Engineer: The target is a glycosyltransferase from Pseudomonas helleri, possibly one domain of it: MSRSLMRISNFQNLTSVDNKLISFVNPHSYLILRNDKKTLNSVDVWLSDGSIIPIIMRFFGFAVTRSSFDYSSIAETIFNSCKSLNKSVAIIGSDKSSNSYFVESLERKYNLHIIFSRDGYFNEVEYKQCLDQLVSLDPDVIVTGMGTPSQEKFLIDLRELGWKGTGFTCGGFIHQTKLNQGAYYPPLINSLNLRFLYRMWKEPRTIQRYLLRYPVACCLIISDLISKRLTGNS

The starting nanobody is: EVKLVESGGGLVQPGGSLRLSCAASGSVLPLAEMGWYRQTPGKQRDLVADILYSGLTNYGDSVKGRFTISRDNTKNTVYLQMNSLKPEDTAVYYCYGETDGGHEYWGQGTQVTVSS

A model of the two together, with the target as the first chain:
Amino acid sequence: MSRSLMRISNFQNLTSVDNKLISFVNPHSYLILRNDKKTLNSVDVWLSDGSIIPIIMRFFGFAVTRSSFDYSSIAETIFNSCKSLNKSVAIIGSDKSSNSYFVESLERKYNLHIIFSRDGYFNEVEYKQCLDQLVSLDPDVIVTGMGTPSQEKFLIDLRELGWKGTGFTCGGFIHQTKLNQGAYYPPLINSLNLRFLYRMWKEPRTIQRYLLRYPVACCLIISDLISKRLTGNS
Amino acid sequence: EVKLVESGGGLVQPGGSLRLSCAASGSVLPLAEMGWYRQTPGKQRDLVADILYSGLTNYGDSVKGRFTISRDNTKNTVYLQMNSLKPEDTAVYYCYGETDGGHEYWGQGTQVTVSS
Repeated sequence: MSRSLMRISNFQNLTSVDNKLISFVNPHSYLILRNDKKTLNSVDVWLSDGSIIPIIMRFFGFAVTRSSFDYSSIAETIFNSCKSLNKSVAIIGSDKSSNSYFVESLERKYNLHIIFSRDGYFNEVEYKQCLDQLVSLDPDVIVTGMGTPSQEKFLIDLRELGWKGTGFTCGGFIHQTKLNQGAYYPPLINSLNLRFLYRMWKEPRTIQRYLLRYPVACCLIISDLISKRLTGNS
Repeated sequence: EVKLVESGGGLVQPGGSLRLSCAASGSVLPLAEMGWYRQTPGKQRDLVADILYSGLTNYGDSVKGRFTISRDNTKNTVYLQMNSLKPEDTAVYYCYGETDGGHEYWGQGTQVTVSS
């Protein structure tokens, strides 16, 4: 029997997570990953995406705060650190046009050393070739956005092939950057931190899924905190 | 490109059983969600069952207790065991899969006919 399912930490800086695999969990991805022991044990650092898990965990006495891979949270800190530390970077995920736009924006804004980029849609041959290329190129930092559980499996497969750098998952951040060219979200939505609800409204099928699944996820999170399968730094 | 390949449909008598399977080919990366929908002529597709990567299941009310969904994450394959079939279960059954980013994949559909 596992004594702990997942331990959620806070982000401090890039050097504190050097050579680790870092992923992000919200109630939806918690529900997807909860029983996947290989993924839970292979990712080195779990951060709490969004506010719901931190609110619940603080109720249980843990000092966990929101850490999302986006510009409202830790993305700018990570990219600035990659520049100042002269890290080579690879960007994998989203569709081809969204990926290209994201890479160009990073090069323009942060003057990063991006040595590899590619969309996140692979056939079996393309997947193997991409992994082999990344192992050969040996980037210092990989940022991958393919959604849960694919983005975690991608980083784990790279680690199993011998890549030793720092890996971040970023969910839909690459795609949302292209979708949100400029102030795509109305300024009021951004200032009130309501981007999640706005996305639900724009994607009606998502509304029904979240209404049915979020209560289940919250109940499981609370149950796991009580049984100490979910923990955090105190 | 991910391709959903369905099998197991057919004609069966009331009270019989069928097992549907659907393999996600063309990608080694797992899907966050897989499942089955069904459609009768002139109606919208209705959820039959879905299953998350974690194994968490959900069933439509009309099939609870009779149908069982399962998945094999190593084979990227979802199964639907259909027991105690009724004439109202007659429909085209579609395999469904989704990434966490919301990209949807649909199979071609397989006919299930329950007739005496």

How does it sit?

Analyst: The structures and binding effects are all predictions and may be mistaken. Numbering is sequential along each chain, with no antibody scheme. CDR1 lies against target F122, Y127 and P149, and CDR2 against target L31 and I32. Binder E33, D50, E98 and E104 form salt bridges with an arginine patch, target R205, R209 and R213.

Engineer: The first round changes the binder's P to R at position 30 and E to V at position 98. What happens?

Analyst: P30 rests on target P149 and K153, with a backbone hydrogen bond to S150, while E98 pairs with target R209. The changes are predicted to improve binding, and both enter the parent. R30 keeps proline's contacts despite the nearby positive K153. V98 lies against R209, whose salt bridge passes to binder E104, and binder V28 gains a backbone hydrogen bond with target F122. These adjustments may explain the gain, though neither change is isolated.

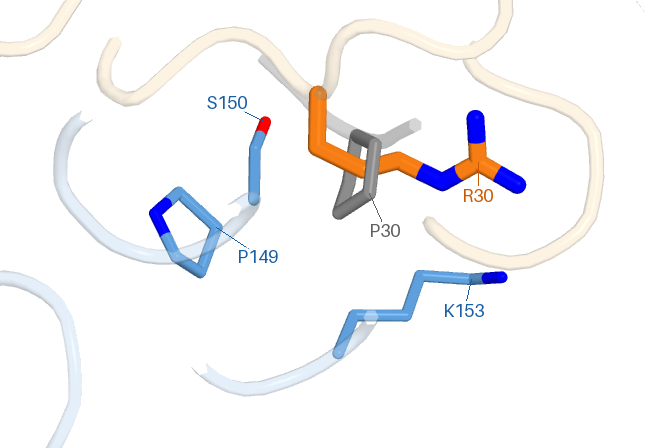
P to R at position 30, with the old side chain gray, the new one orange, and target P149, S150 and K153 blue. Throughout, dashed lines are the polar contacts of just the one model drawn; some don't hold up in repeat predictions, and the text doesn't count them.

Engineer: What about L to I at position 29 with D to N at position 100?

Analyst: L29 grazes target M146 and S150. D100 hydrogen-bonds to target H28 and T148 and lies against G147. Predicted binding is weaker, so the parent stays. I29 reaches target Y121, while N100 keeps H28 but loses the hydrogen bonds to T148. An amide may replace the carboxylate poorly as an acceptor there.

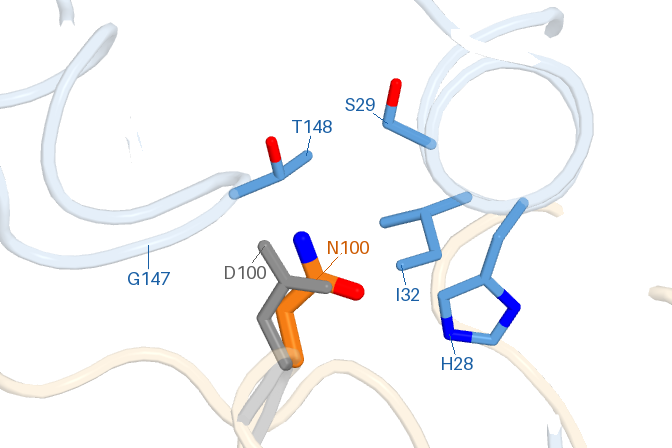
D to N at position 100, near target H28, I32, G147 and T148.

Engineer: And A to S at position 32, again with D to N at position 100?

Analyst: Binder A32 touches target I32, and D100 holds target H28 and T148. This pair is expected to hurt greatly. No reliable placement emerges, so a cost from putting a hydroxyl beside isoleucine is only a guess.

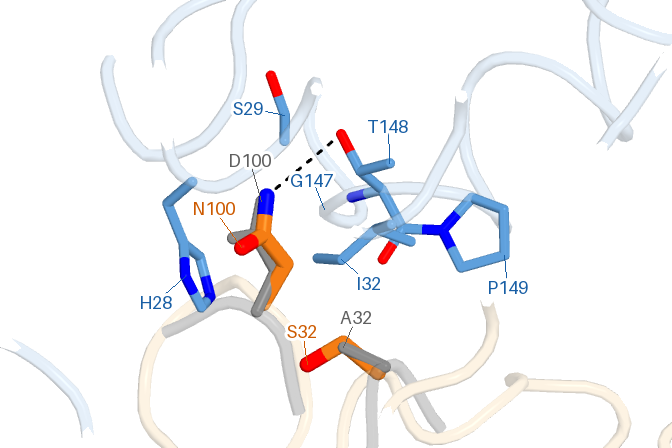
D to N at position 100 and A to S at position 32, near target H28, I32 and T148.

Engineer: Suppose D to N at position 100 comes with H to Y at position 103?

Analyst: D100 has those same bonds, and H103 has no steady partner. The result is computed to be highly unfavorable. N100 keeps a hydrogen bond to target T148 but loses those to its backbone and to H28, while Y103 only brushes target Y121. The shared asparagine is the likely liability, though it never appears alone.

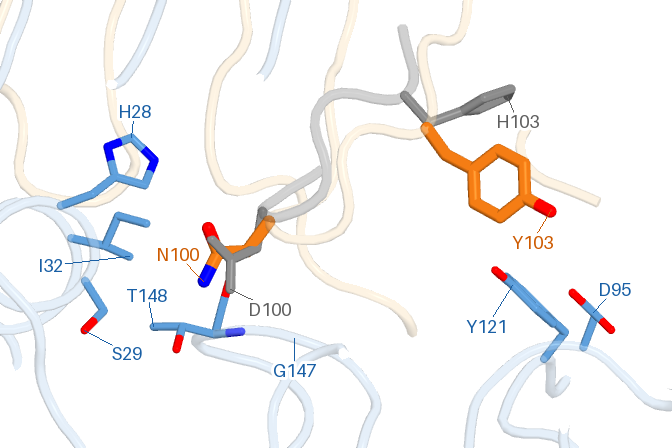
D to N at position 100 and H to Y at position 103, near target H28, Y121 and T148.

Engineer: How about G to V at position 26 and V to T at position 28?

Analyst: G26 skims target F122 and N123. V28 bonds to the backbone of target F122 and nestles against E124 and Y127. Predicted binding is much weaker, with no dependable pose. Valine may restrict the loop at 26, or threonine may be too polar for the aromatic neighbors at 28.

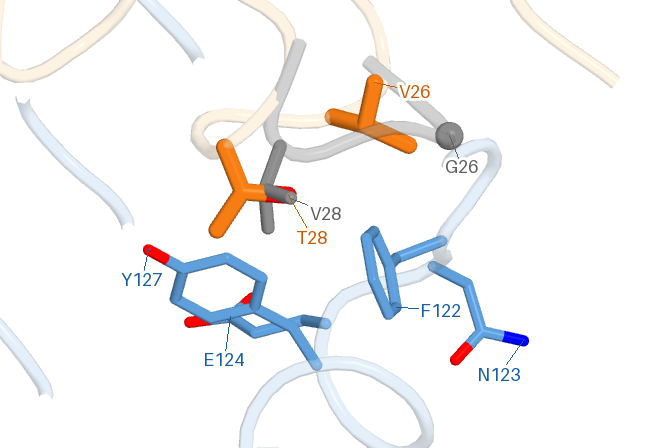
V to T at position 28 and G to V at position 26, overlaid on the parent's pose beside target F122, E124 and Y127.

Engineer: What of R to K at position 30 and Y to L at position 53?

Analyst: R30 contacts target P149, S150 and K153, and Y53 covers target I32, D36 and P149. The pair is predicted to be strongly deleterious. Its placement is uncertain, so contacts offer no explanation, although leucine may cover less surface than the ring.

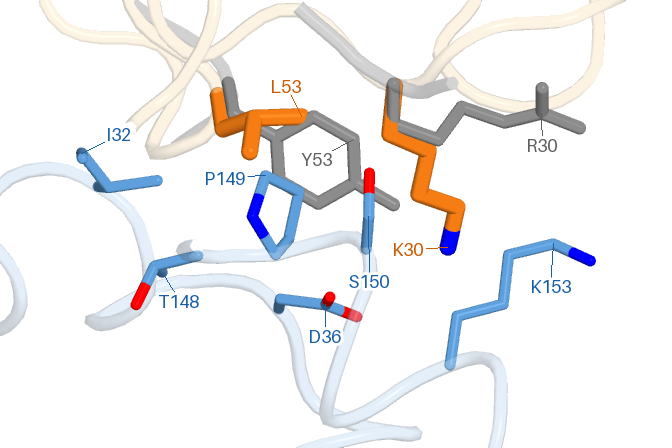
R to K at position 30 and Y to L at position 53, overlaid on the parent's pose near target I32, P149 and K153.

Engineer: Next is L to I at position 29 with N to I at position 58.

Analyst: L29 lightly touches target M146 and S150, and N58 has no consistent contact. This round is computed to be favorable and becomes the parent. The pose shifts: I29 meets target Y121 and M146, and I58 lies against target R209, L212 and R213. Binder E33 and Y37 gain hydrogen bonds to target H28 and R209 respectively, while some contacts with target I32 and D36 go. I58 plausibly suits the leucine and the arginines' hydrocarbon stems, but the credit cannot be divided.

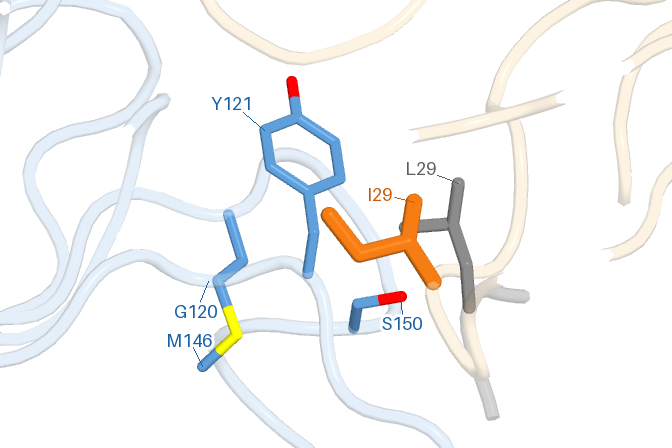
L to I at position 29, near target Y121, M146 and S150.

Engineer: Then T to L at position 57 and G to S at position 101?

Analyst: T57 just reaches target R213, and G101 skirts target G171, G172 and Q176. These changes are predicted to impair binding severely. Both new residues remain marginal contacts, but binder L47, D50 and L52 lose interactions with target R209, R213 and I32 respectively. The local contacts do not explain this; perhaps the loop needs glycine's flexibility.

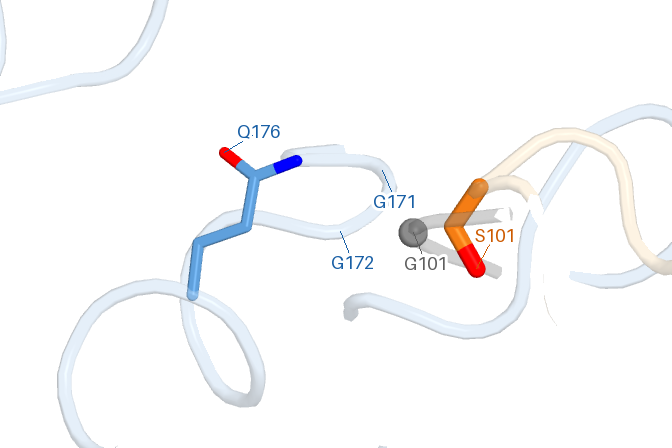
G to S at position 101, near target G171, G172 and Q176.

Engineer: What follows from R to M at position 30 and D to L at position 100?

Analyst: R30 now contacts target P149 and S150, and D100 rests on target G147. The combination is expected to hurt badly, and no clear pose emerges. Leucine cannot hydrogen-bond through its side chain, which fits a preference for aspartate, but methionine may contribute.

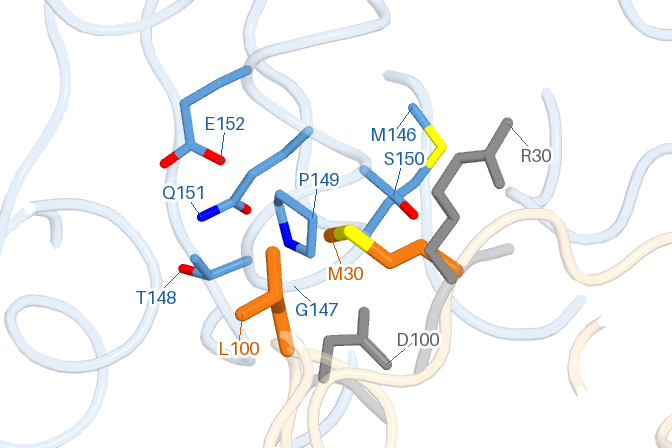
D to L at position 100 and R to M at position 30, overlaid on the parent's pose near target G147, T148, P149 and S150.

Engineer: And Y to F at position 53 with E to K at position 104?

Analyst: Y53 lies on target I32 and P149. E104 forms salt bridges with target R205 and R209 and a hydrogen bond with T206, though near the negative E203. Predicted binding is far weaker, and the arrangement is unresolved. Repulsion between lysine and the arginines seems a likelier cause than the missing hydroxyl.

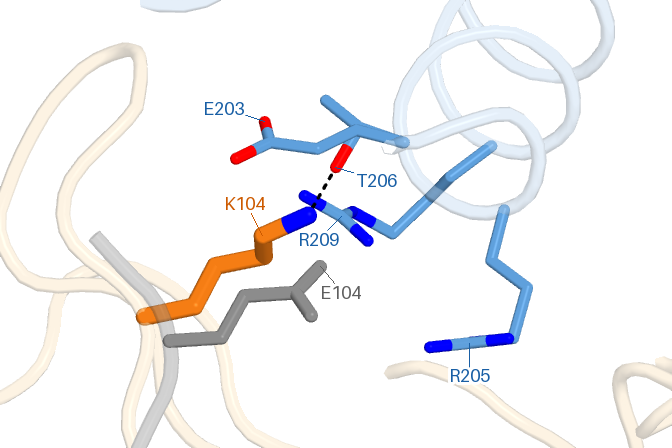
E to K at position 104, near target E203, R205, T206 and R209.

Engineer: How do L to N at position 52 and S to F at position 54 fare?

Analyst: L52 sits among target H28, L31, I32 and R213. S54 hydrogen-bonds to the backbone of target L31 and touches I32. The changes are computed to be very unfavorable, leaving no trustworthy pose. Asparagine may spoil a hydrophobic contact, while phenylalanine trades a hydroxyl for bulk that may not fit.

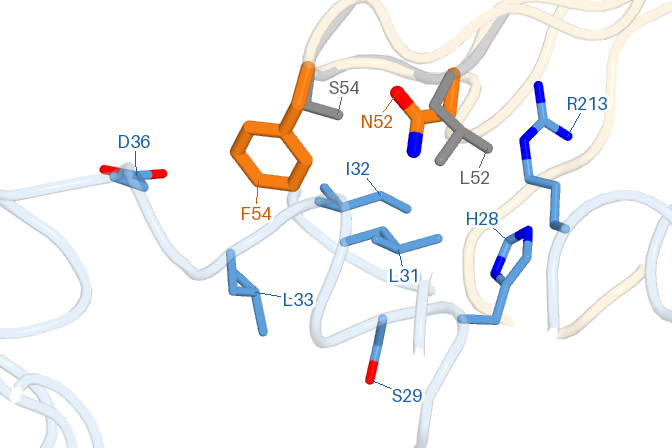
L to N at position 52 and S to F at position 54, overlaid on the parent's pose near target L31, I32 and R213.

Engineer: What about I to L at position 29 with H to Y at position 103?

Analyst: I29 contacts target Y121 and M146, and H103 grazes target H175. This pair is predicted to be beneficial and is carried forward. L29 keeps the same partners, while Y103 hydrogen-bonds to target S94, D95 and H175. Binder D100 regains its bond to the backbone of target T148. Tyrosine's reach probably helps, but seems to depend on context, since it makes none of these bonds alongside N100 on the earlier parent.

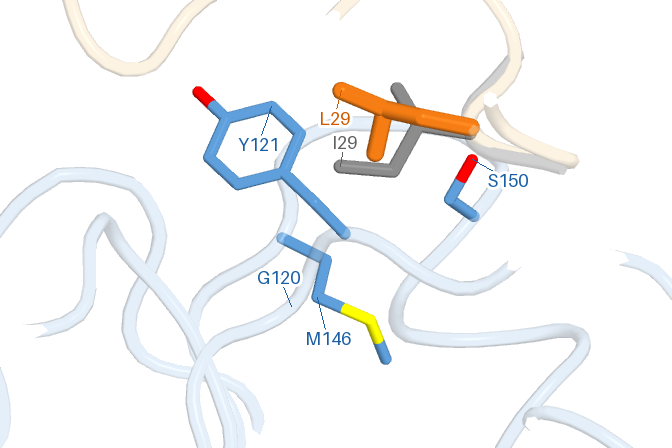
I to L at position 29, near target Y121, M146 and S150.

Engineer: Then A to P at position 32 and D to E at position 50?

Analyst: A32 brushes target H28, I32 and T148, and D50 forms salt bridges with target R209 and R213. The round is predicted to impair binding greatly, with no settled placement. Proline may distort the loop, or glutamate may be too long despite keeping the charge.

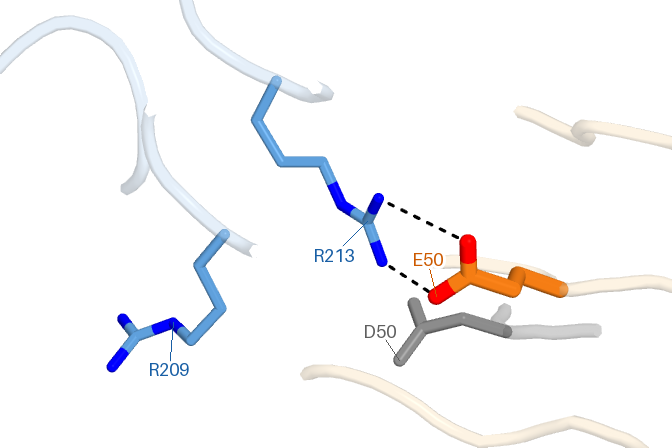
D to E at position 50, beside target R209 and R213.

Engineer: And S to H at position 27 with A to N at position 32?

Analyst: S27 touches target Y121 and hydrogen-bonds to the backbone of F122, while A32 has the same light contacts. These are expected to hurt substantially. The pose is too uncertain to read, but either site may lack room for a larger residue.

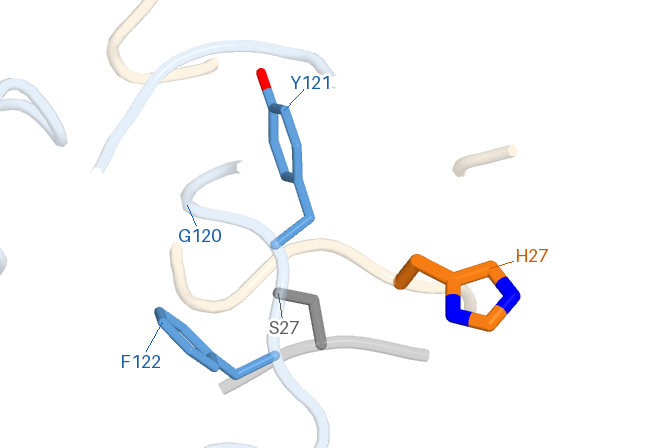
S to H at position 27, near target G120, Y121 and F122.

Engineer: What of L to N at position 52 with E to R at position 104?

Analyst: L52 rests against target L31, I32 and R213, and E104 pairs with target R205 and R209. Predicted binding is much weaker, without a credible pose. Lost hydrophobic contact and charge repulsion are both plausible causes.

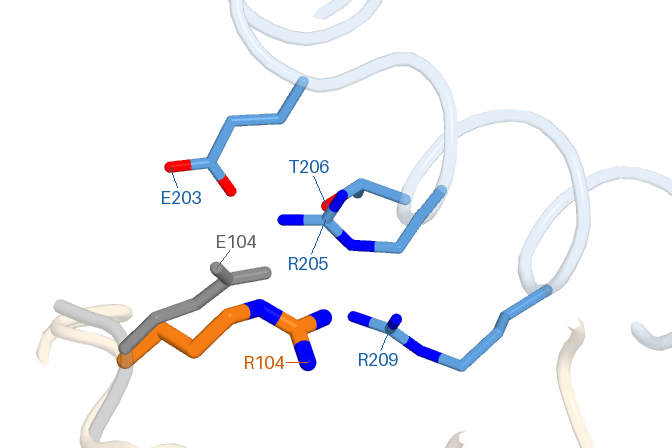
E to R at position 104, overlaid on the parent's pose near target E203, R205 and R209.

Engineer: Which design is best overall?

Analyst: The one carrying P to R at position 30, N to I at position 58, E to V at position 98 and H to Y at position 103, with L29 restored. Its modelled interface is confident, and its predicted binding is far stronger than the start's.

Its sequence is: EVKLVESGGGLVQPGGSLRLSCAASGSVLRLAEMGWYRQTPGKQRDLVADILYSGLTIYGDSVKGRFTISRDNTKNTVYLQMNSLKPEDTAVYYCYGVTDGGYEYWGQGTQVTVSS

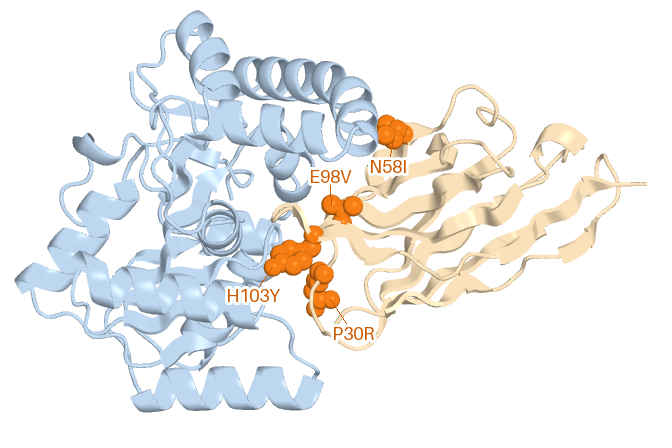
The final complex, with the target pale blue, the binder pale orange, and side chains that differ from the start as orange spheres.

Engineer: So what does this target want from a binder?

Analyst: The changes come in pairs, so single-position preferences are inferences. The predictions favor acidic binder residues E33, D50 and E104 facing the target's arginines, with hydrophobic L52 and I58 alongside and Y53 over target I32 and P149. They also favor nonpolar V28 against target F122 and Y127, leucine or isoleucine at 29, D100 at target T148, and Y103 reaching target S94, D95 and H175. They argue against positive charge at binder position 104, a polar residue at 52, replacing D100, lengthening D50, or enlarging the small residues at 26, 27, 32, 54 and 101.